Antibody variants against the BRCT domain of mouse ECT2

The surface this antibody Fv covers on the BRCT domain of mouse ECT2 is mostly helical, with methionines, a tryptophan and an isoleucine lying among acidic side chains.

The target sequence: FKVPPFQDCILSFLGFSDEEKHSMEEMTEMQGGSYLPVGDERCTHLIVEENTVKDLPFEPSKKLFVVKQEWFWGSIQMDARAGETMYLY

The starting antibody: VH: EVQLVQSGAEVKKPGSSVKVSCKASGGTSSNALISWVRQAPGQGLEWMGVIFLKLGKANYAQKFQGRVTITADESTSTAYMELSSLRSEDTAVYYCARRDFGIRYFQYWGQGTLVTVSS VL: NFMLTQPHSVSESPGKTVTISCTRSSGNIGDNPVQWYQQRPGSAPTTVIYENNKRPSGVPDRFSGSIDSSSNSASLTISGLKTEDEADYYCQSRERGRATLVFGGGTKLTVL

A model of the two together, with the target as the first chain:
């Protein structure tokens, strides 16, 4: 009995168009997670579009995983939360 | 305009399998969701599963887990639903329904495929 | 793991207004958006309301939707009824945290 990929994850999204972000937020909920605005202290992950983001708009806490979008899609693809260290921004 | 054209009606024996196709015409987008929904005679709509075309990843209703497989072939713009171990209660019209990623409602429905399971 | 309960049938005269209810058995109606589908005899369903109260392009504004947290229900309202509105109507919501869609049992609308 599998745990959904984003169980206990609270995602935020930086560098995506509004349409892309909205769709990724819908997918997050479908895959067991939740989402909050960039910078909310409750977020567990910041998903970054690395081609549009050159600098982060805040200093991330050490508890926040700052990852490339491939972490997000890879987790959905493998039907399990991917390891973050392979996808660090 | 996108149209979804499904394969023709089928008559099957109990215990066999059926594979229904759903071909999109008039457009090609790999960034879409396709759901399969069935309707037994005189009954309501029942969701079977969805495929996320960008990833080729499917999710299934618990009732059908282990009996249904949903796949897609992007080169032919065709999605497939295969239902195995058929029983008489699987007699139904099977629909495919499509929405582009980011669109929050089904934009297109196939015409339906009648599958009759009888001994 | 919830059900959506609709009346089996409703009827009303042309030009009048009808409301079709959709009651959620567990969890909160407001947690996941409700869609409404119209299905005419012999045809595939079409979407008439999505995200509780929004209309796809081409759906007349006499179709409207709402939710009511106190009764844990959604409603489809059709004003200015026309004979072409005679159809089966289904509500639909999604299970929280899953891709699973749940349909209501359907309501046959007769326009007399």
């Amino acid at each position: 009995f599998k745990v959904p990929p984003f169980q206990d994850c609270i995602l935020s999204f930086l560098g995506f168009s509004d349409e892309e972000k909205h769709s990724m937020e819908e997918m997050t909920e479908m895959q067991g997670g939740s989402y909050l605005p960039v910078g909310d202290e409750r977020c567990t992950h910041l998903i970054v579009e690395e081609n549009t983001v050159k600098d982060l708009p805040f200093e991330p806490s050490k508890k926040l995983f700052v990852v490339k979008q491939e972490w997000f899609w890879g987790s959905i693809q493998m039907d399990a939360r991917a390891g973050e260290t392979m996808y660090l921004y | 305009e996108v149209q979804l054209v499904q394969s023709g009606a089928e008559v099957k024996k109990p215990g066999s399998s059926v594979k229904v196709s759903c071909k999109a015409s008039g457009g090609t987008s790999s960034n879409a969701l396709i759901s399969w929904v069935r309707q037994a005679p005189g009954q309501g709509l029942e969701w079977m599963g969805v495929i996320f075309l960008k990833l080729g990843k499917a999710n299934y209703a618990q009732k059908f887990q282990g009996r249904v497989t949903i796949t897609a072939d992007e080169s032919t713009s065709t999605a497939y639903m295969e239902l195995s171990s058929l029983r008489s209660e699987d007699t139904a019209v099977y629909y495919c329904a499509r929405r582009d990623f980011g669109i929050r409602y089904f934009q297109y429905w196939g015409q339906g495929t009648l599958v009759t399971v009888s001994s | 793991n919830f059900m959506l309960t609709q009346p089996h049938s409703v009827s009303e005269s042309p030009g009048k207004t009808v409301t079709i209810s959709c009651t959620r058995s567990s969890g909160n109606i407001g947690d996941n958006p409700v869609q409404w589908y119209q299905q005419r005899p012999g045809s595939a369903p079409t979407t008439v309301i999505y995200e509780n109260n929004k209309r796809p392009s081409g759906v007349p504004d006499r179709f409207s939707g709402s939710i009511d947290s106190s009764s844990n229900s959604a409603s489809l309202t059709i004003s200015g009824l026309k004979t072409e509105d005679e159809a089966d109507y289904y509500c639909q919501s999604r299970e929280r945290g899953r891709a699973t869609l749940v349909f209501g049992g359907g309501t046959k609308l007769t326009v007399l």

All structures and outcomes here come from comparing computed models of the interface, and none is measured. Antibody residues are marked heavy or light, and the rest are the target's. Numbering is sequential along each chain.

The first variant combines heavy p.Leu55Phe and p.Arg99Gln. The leucine, in CDR-H2, rests on Trp73 and Ile76, and the CDR-H3 arginine forms a salt bridge with Glu26. In the modelled complex, this variant binds far less favorably than the start. It has no reliable placement; losing the charge pair may be responsible, but neither substitution is isolated.

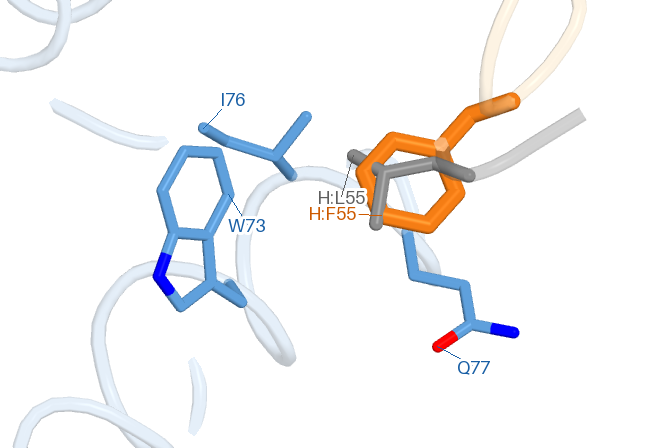
Heavy p.Leu55Phe near Trp73, Ile76 and Gln77, with the old side chain gray, the new one orange and target residues blue. In every panel, a dashed line is a polar contact in that particular model; a bond that most other predictions lack is treated as absent in the text.

Light p.Ala99Ser adds a hydroxyl to a CDR-L3 alanine lying against Met30. It is expected to weaken binding greatly. A polar group may sit poorly beside methionine, though the model is too uncertain to show this.

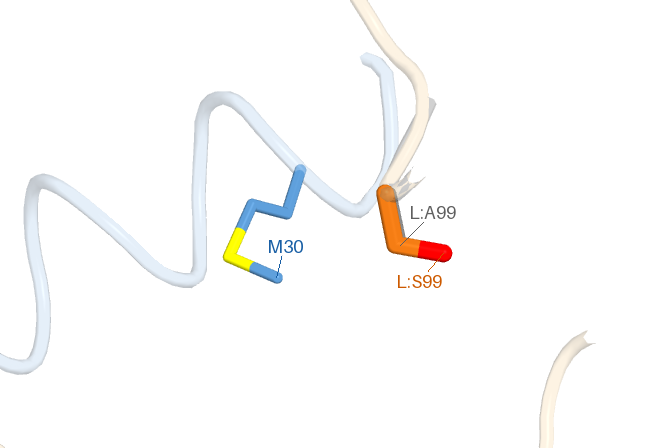
Light p.Ala99Ser beside Met30.

Light p.Gly97Asp replaces a CDR-L3 glycine that shares a backbone hydrogen bond with Gly32. The predicted affinity is severely compromised. No dependable pose emerges, but aspartate could restrict the loop or be repelled by nearby Glu29.

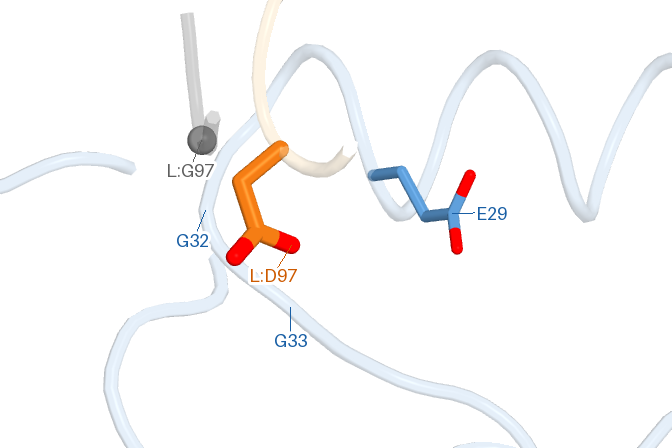
Light p.Gly97Asp with Glu29, Gly32 and Gly33.

Heavy p.Leu33Phe comes with light p.Asn32Glu. The CDR-H1 leucine only grazes Met30, and the CDR-L1 asparagine has no lasting contact. Against the start, the pair is predicted to win on binding by a wide margin. The phenylalanine lies on Ser23 and Met27, while the glutamate just reaches Tyr35. Heavy Val50 and heavy Asn59 settle onto Met30, the latter giving up its hydrogen bond to Gln31. The ring plausibly fills space that leucine leaves open, although either substitution may contribute. Both are carried forward.

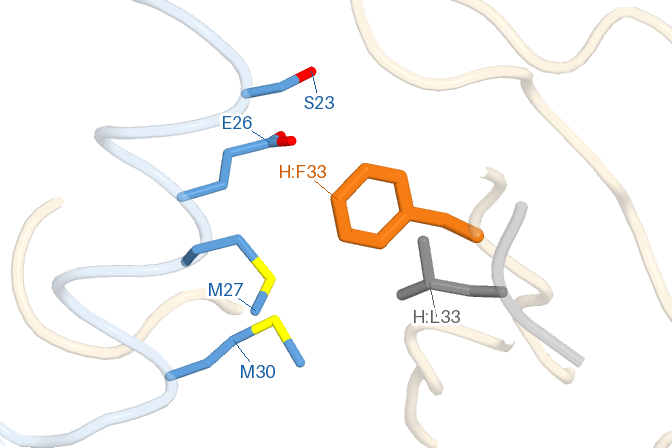
Heavy p.Leu33Phe among Ser23, Glu26, Met27 and Met30.

Light p.Arg96Tyr and p.Arg98Ser remove two CDR-L3 arginines. The first pairs with Glu29 and both hydrogen bonds to and leans on Tyr35; the second brushes Glu29. Computed binding goes down sharply from the best design so far. The serine makes a backbone hydrogen bond with Glu29, but the tyrosine hardly reaches that residue and leaves Tyr35 behind. This acidic edge probably favors arginine's charge and hydrogen bond donors.

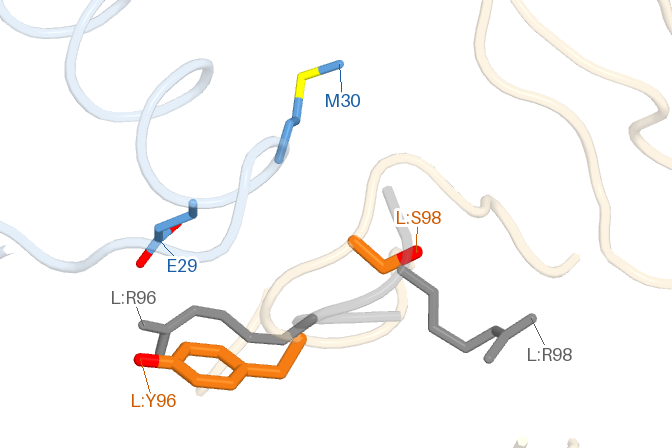
Light p.Arg96Tyr and p.Arg98Ser near Glu29 and Met30, with the old binder superposed on the new pose.

Heavy p.Phe33Met and light p.Arg96Phe replace the ring on Ser23 and Met27 and the arginine holding Glu29 and Tyr35. In the prediction, the antibody appears to bind much less tightly. The pose shifts, with the methionine skimming Met30 and the new phenylalanine finding no steady partner, which suggests that both chains lose an anchor.

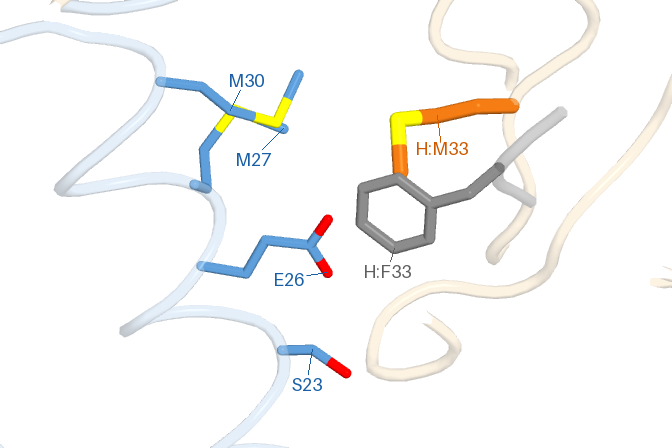
Heavy p.Phe33Met with Ser23, Glu26, Met27 and Met30.

Heavy p.Leu55Ile and p.Arg104Asn alter the leucine now on Ile76 and Gln77 and a CDR-H3 arginine against His22. The modelled variant binds less favorably than the best design so far. Isoleucine keeps only Ile76, and asparagine scarcely meets His22, so reduced reach at either site may be the cost.

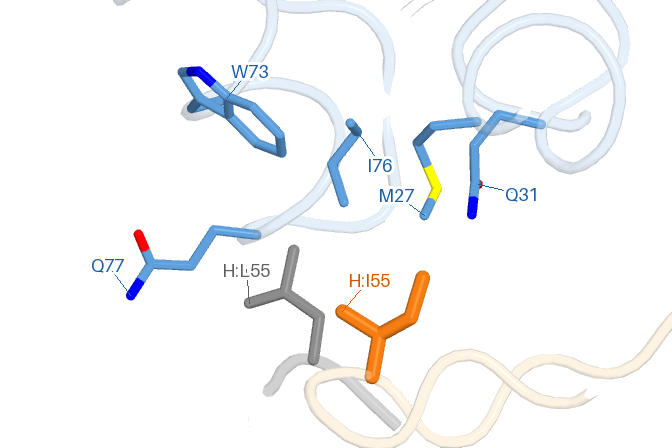
Heavy p.Leu55Ile near Trp73, Ile76 and Gln77.

Heavy p.Ile103Ala trims a CDR-H3 residue in marginal contact with Ser23. It is expected to improve binding, and it is kept. The alanine itself only brushes His22, but heavy Phe33 now reaches Met30 and heavy Asn59 hydrogen bonds to that methionine's backbone. Removing bulk may let the neighboring loops seat better.

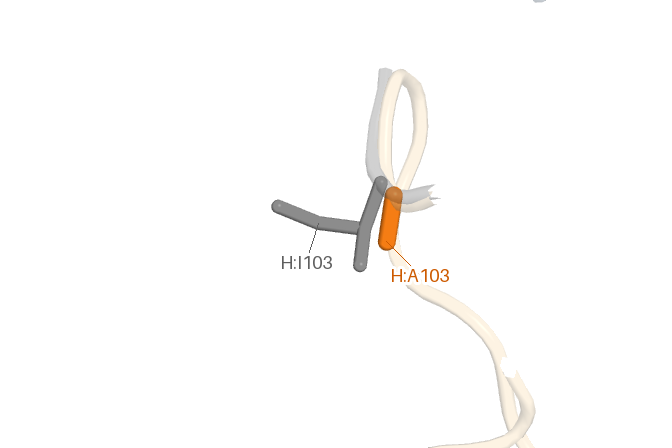
Heavy p.Ile103Ala, with no target residue close enough to draw.

Heavy p.Phe101Gln and p.Arg104Val replace the CDR-H3 ring covering Glu20, Ser23 and Trp73, and the arginine on His22. Together they give a badly compromised predicted affinity. The complex cannot be placed with confidence, and lost aromatic packing is one plausible cause.

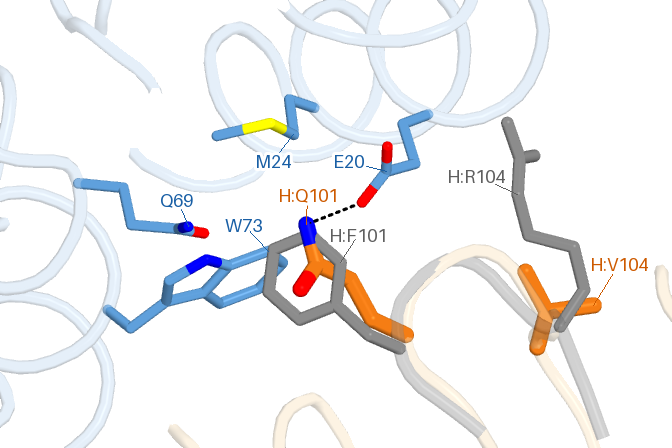
Heavy p.Phe101Gln and p.Arg104Val with Glu20, Met24, Gln69 and Trp73, the old binder overlaid on the new pose.

Heavy p.Asn59Leu is paired with light p.Arg98Tyr. The asparagine touches Met30 and hydrogen bonds to its backbone, while the arginine grazes Glu29. Against the best design so far, the pair likely loses heavily on computed binding. The pose is unreliable, though leucine's side chain cannot make that hydrogen bond, and tyrosine removes a positive charge near an acid.

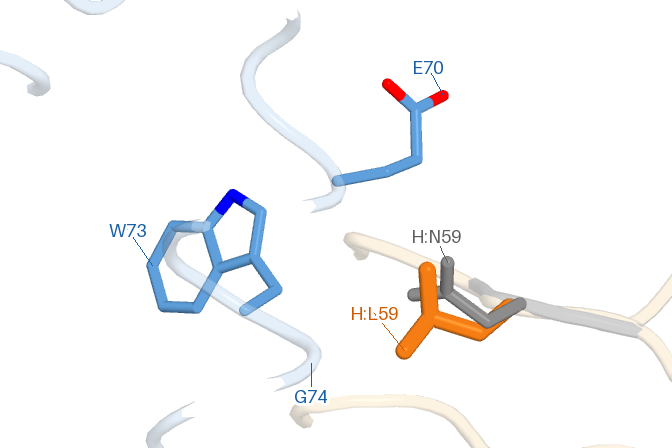
Heavy p.Asn59Leu with Glu70, Trp73 and Gly74, the old binder overlaid on the new pose.

Heavy p.Ile34Val and p.Arg104Tyr change a CDR-H1 residue without steady target contact and the arginine on His22. Predicted binding stays about where it is, and neither is retained. Valine remains out of contact, while tyrosine lies on Glu19 and His22 and hydrogen bonds to the Asp18 backbone. Losses elsewhere, including contacts with Met30, may offset these gains.

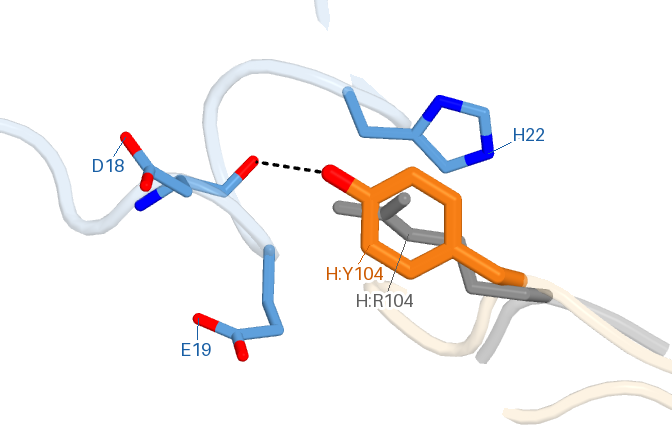
Heavy p.Arg104Tyr beside Asp18, Glu19 and His22.

Heavy p.Leu55Phe now comes with heavy p.Ala58Thr. The leucine rests on Ile76 and Gln77, and the alanine, also in CDR-H2, has no stable partner. With these, the modelled antibody appears to bind more tightly, and both are carried forward. Phenylalanine spans Trp73, Ile76 and Gln77, threonine just touches Met30, and heavy Lys57 gains Met27. The broader ring probably suits this patch, though its effect is not isolated. That casts suspicion on heavy p.Arg99Gln in the first variant, albeit in a different background.

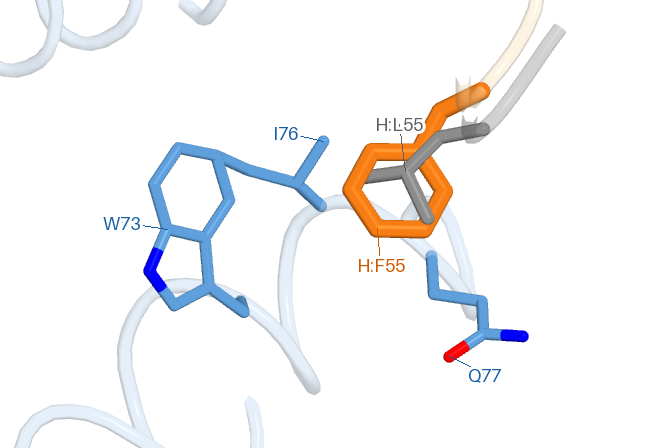
Heavy p.Leu55Phe against Trp73, Ile76 and Gln77.

Light p.Arg96Lys and p.Ala99Ser change the arginine hydrogen bonded to Tyr35 and the alanine now against Glu29. In the computed complex, the variant binds far less favorably than the best design so far. Serine keeps Glu29 and adds a backbone hydrogen bond, but lysine holds nothing steadily. Charge alone seems a poor substitute for the guanidinium group, although the serine, unfavorable by itself earlier, may share the blame.

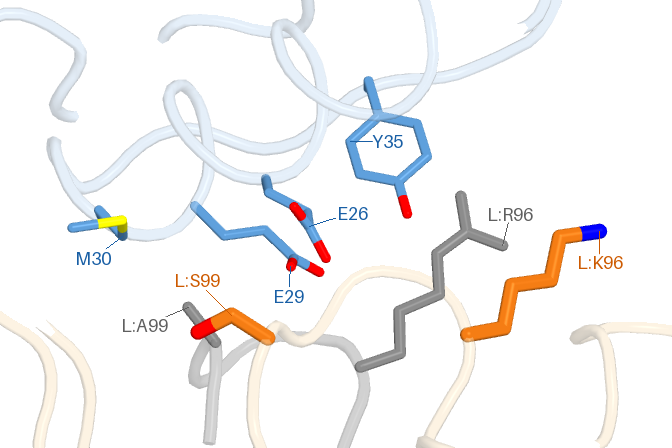
Light p.Ala99Ser and p.Arg96Lys with Glu26, Glu29, Met30 and Tyr35.

Heavy p.Phe33Tyr adds a hydroxyl to the ring on Ser23 and Met27, while light p.Arg96Lys again replaces the arginine on Tyr35. The pair is expected to weaken binding greatly. There is no trustworthy pose to interpret, but lysine is common to this variant and the previous one, and the hydroxyl could also be awkward to bury.

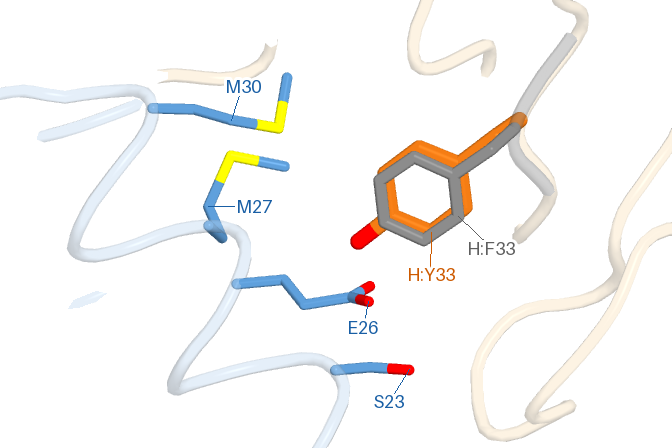
Heavy p.Phe33Tyr among Ser23, Glu26, Met27 and Met30.

Heavy p.Phe55Leu and p.Arg104Leu replace the ring on Trp73, Ile76 and Gln77, and the arginine that touches His22 and now hydrogen bonds to the Asp18 backbone. They give a lower predicted affinity. Heavy Leu55 keeps the same partners, and heavy Leu104 lies on Glu19 and His22 without the hydrogen bond. Light Arg94 also loses its salt bridge to Glu29. The missing polar contacts, the smaller packing surface or both could explain this.

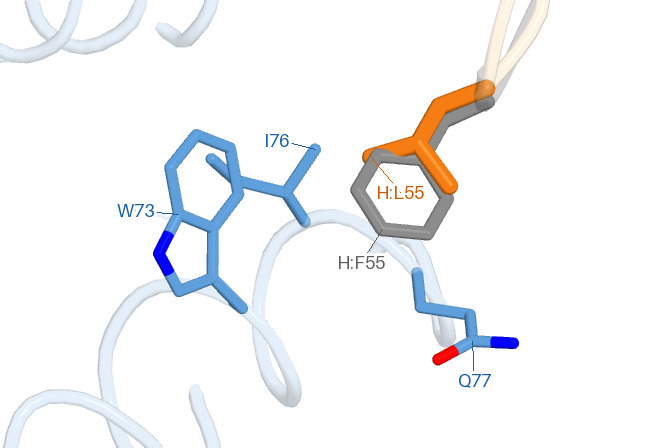
Heavy p.Phe55Leu near Trp73, Ile76 and Gln77.

Heavy p.Phe101Thr shrinks the side chain on Ser23, Met24 and Trp73, and light p.Gly97Phe enlarges the glycine whose backbone now hydrogen bonds to Glu29. Predicted binding falls steeply. No convincing pose remains; lost packing in one loop and crowding in the other are both possible.

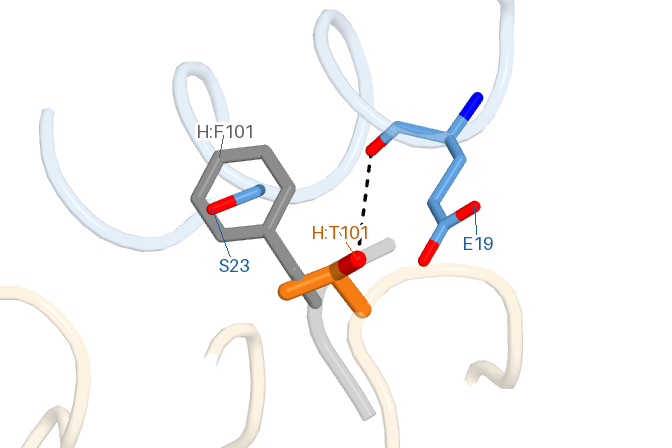
Heavy p.Phe101Thr near Glu19 and Ser23, with the old binder superposed on the new pose.

The best design overall carries heavy p.Leu33Phe, p.Leu55Phe, p.Ala58Thr and p.Ile103Ala with light p.Asn32Glu, and is predicted to bind far better than the start.

Its sequence: VH: EVQLVQSGAEVKKPGSSVKVSCKASGGTSSNAFISWVRQAPGQGLEWMGVIFLKFGKTNYAQKFQGRVTITADESTSTAYMELSSLRSEDTAVYYCARRDFGARYFQYWGQGTLVTVSS VL: NFMLTQPHSVSESPGKTVTISCTRSSGNIGDEPVQWYQQRPGSAPTTVIYENNKRPSGVPDRFSGSIDSSSNSASLTISGLKTEDEADYYCQSRERGRATLVFGGGTKLTVL

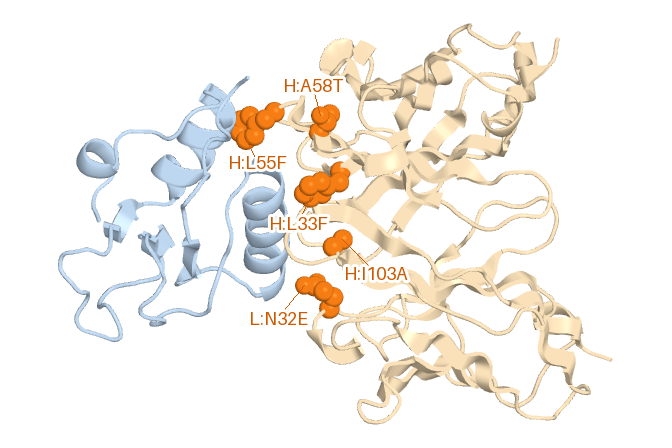
The whole final complex, with the target pale blue, the antibody pale orange and side chains that differ from the start as orange spheres.

On this target, the predictions favor phenylalanines over the nonpolar helical surface: heavy Phe33 and Phe52 on Met27, heavy Phe55 on Trp73 and Ile76, and heavy Phe101 on Met24 and Trp73. Around them they favor basic and polar side chains, with heavy Arg99 on Glu26, heavy Lys57 on Asp79, heavy Asn59 on Met30, light Arg94 on Glu29 and light Arg96 on Tyr35. Heavy position 104 does best with a long hydrogen bond donor, arginine or tyrosine. Small residues are preferred at heavy Ala103, light Gly97 and light Ala99, the only positions tested alone.

With the caution that paired substitutions share their outcomes, the models argue against removing the rings or replacing light Arg96, even with lysine. They also disfavor adding bulk or polarity to the small CDR-L3 residues.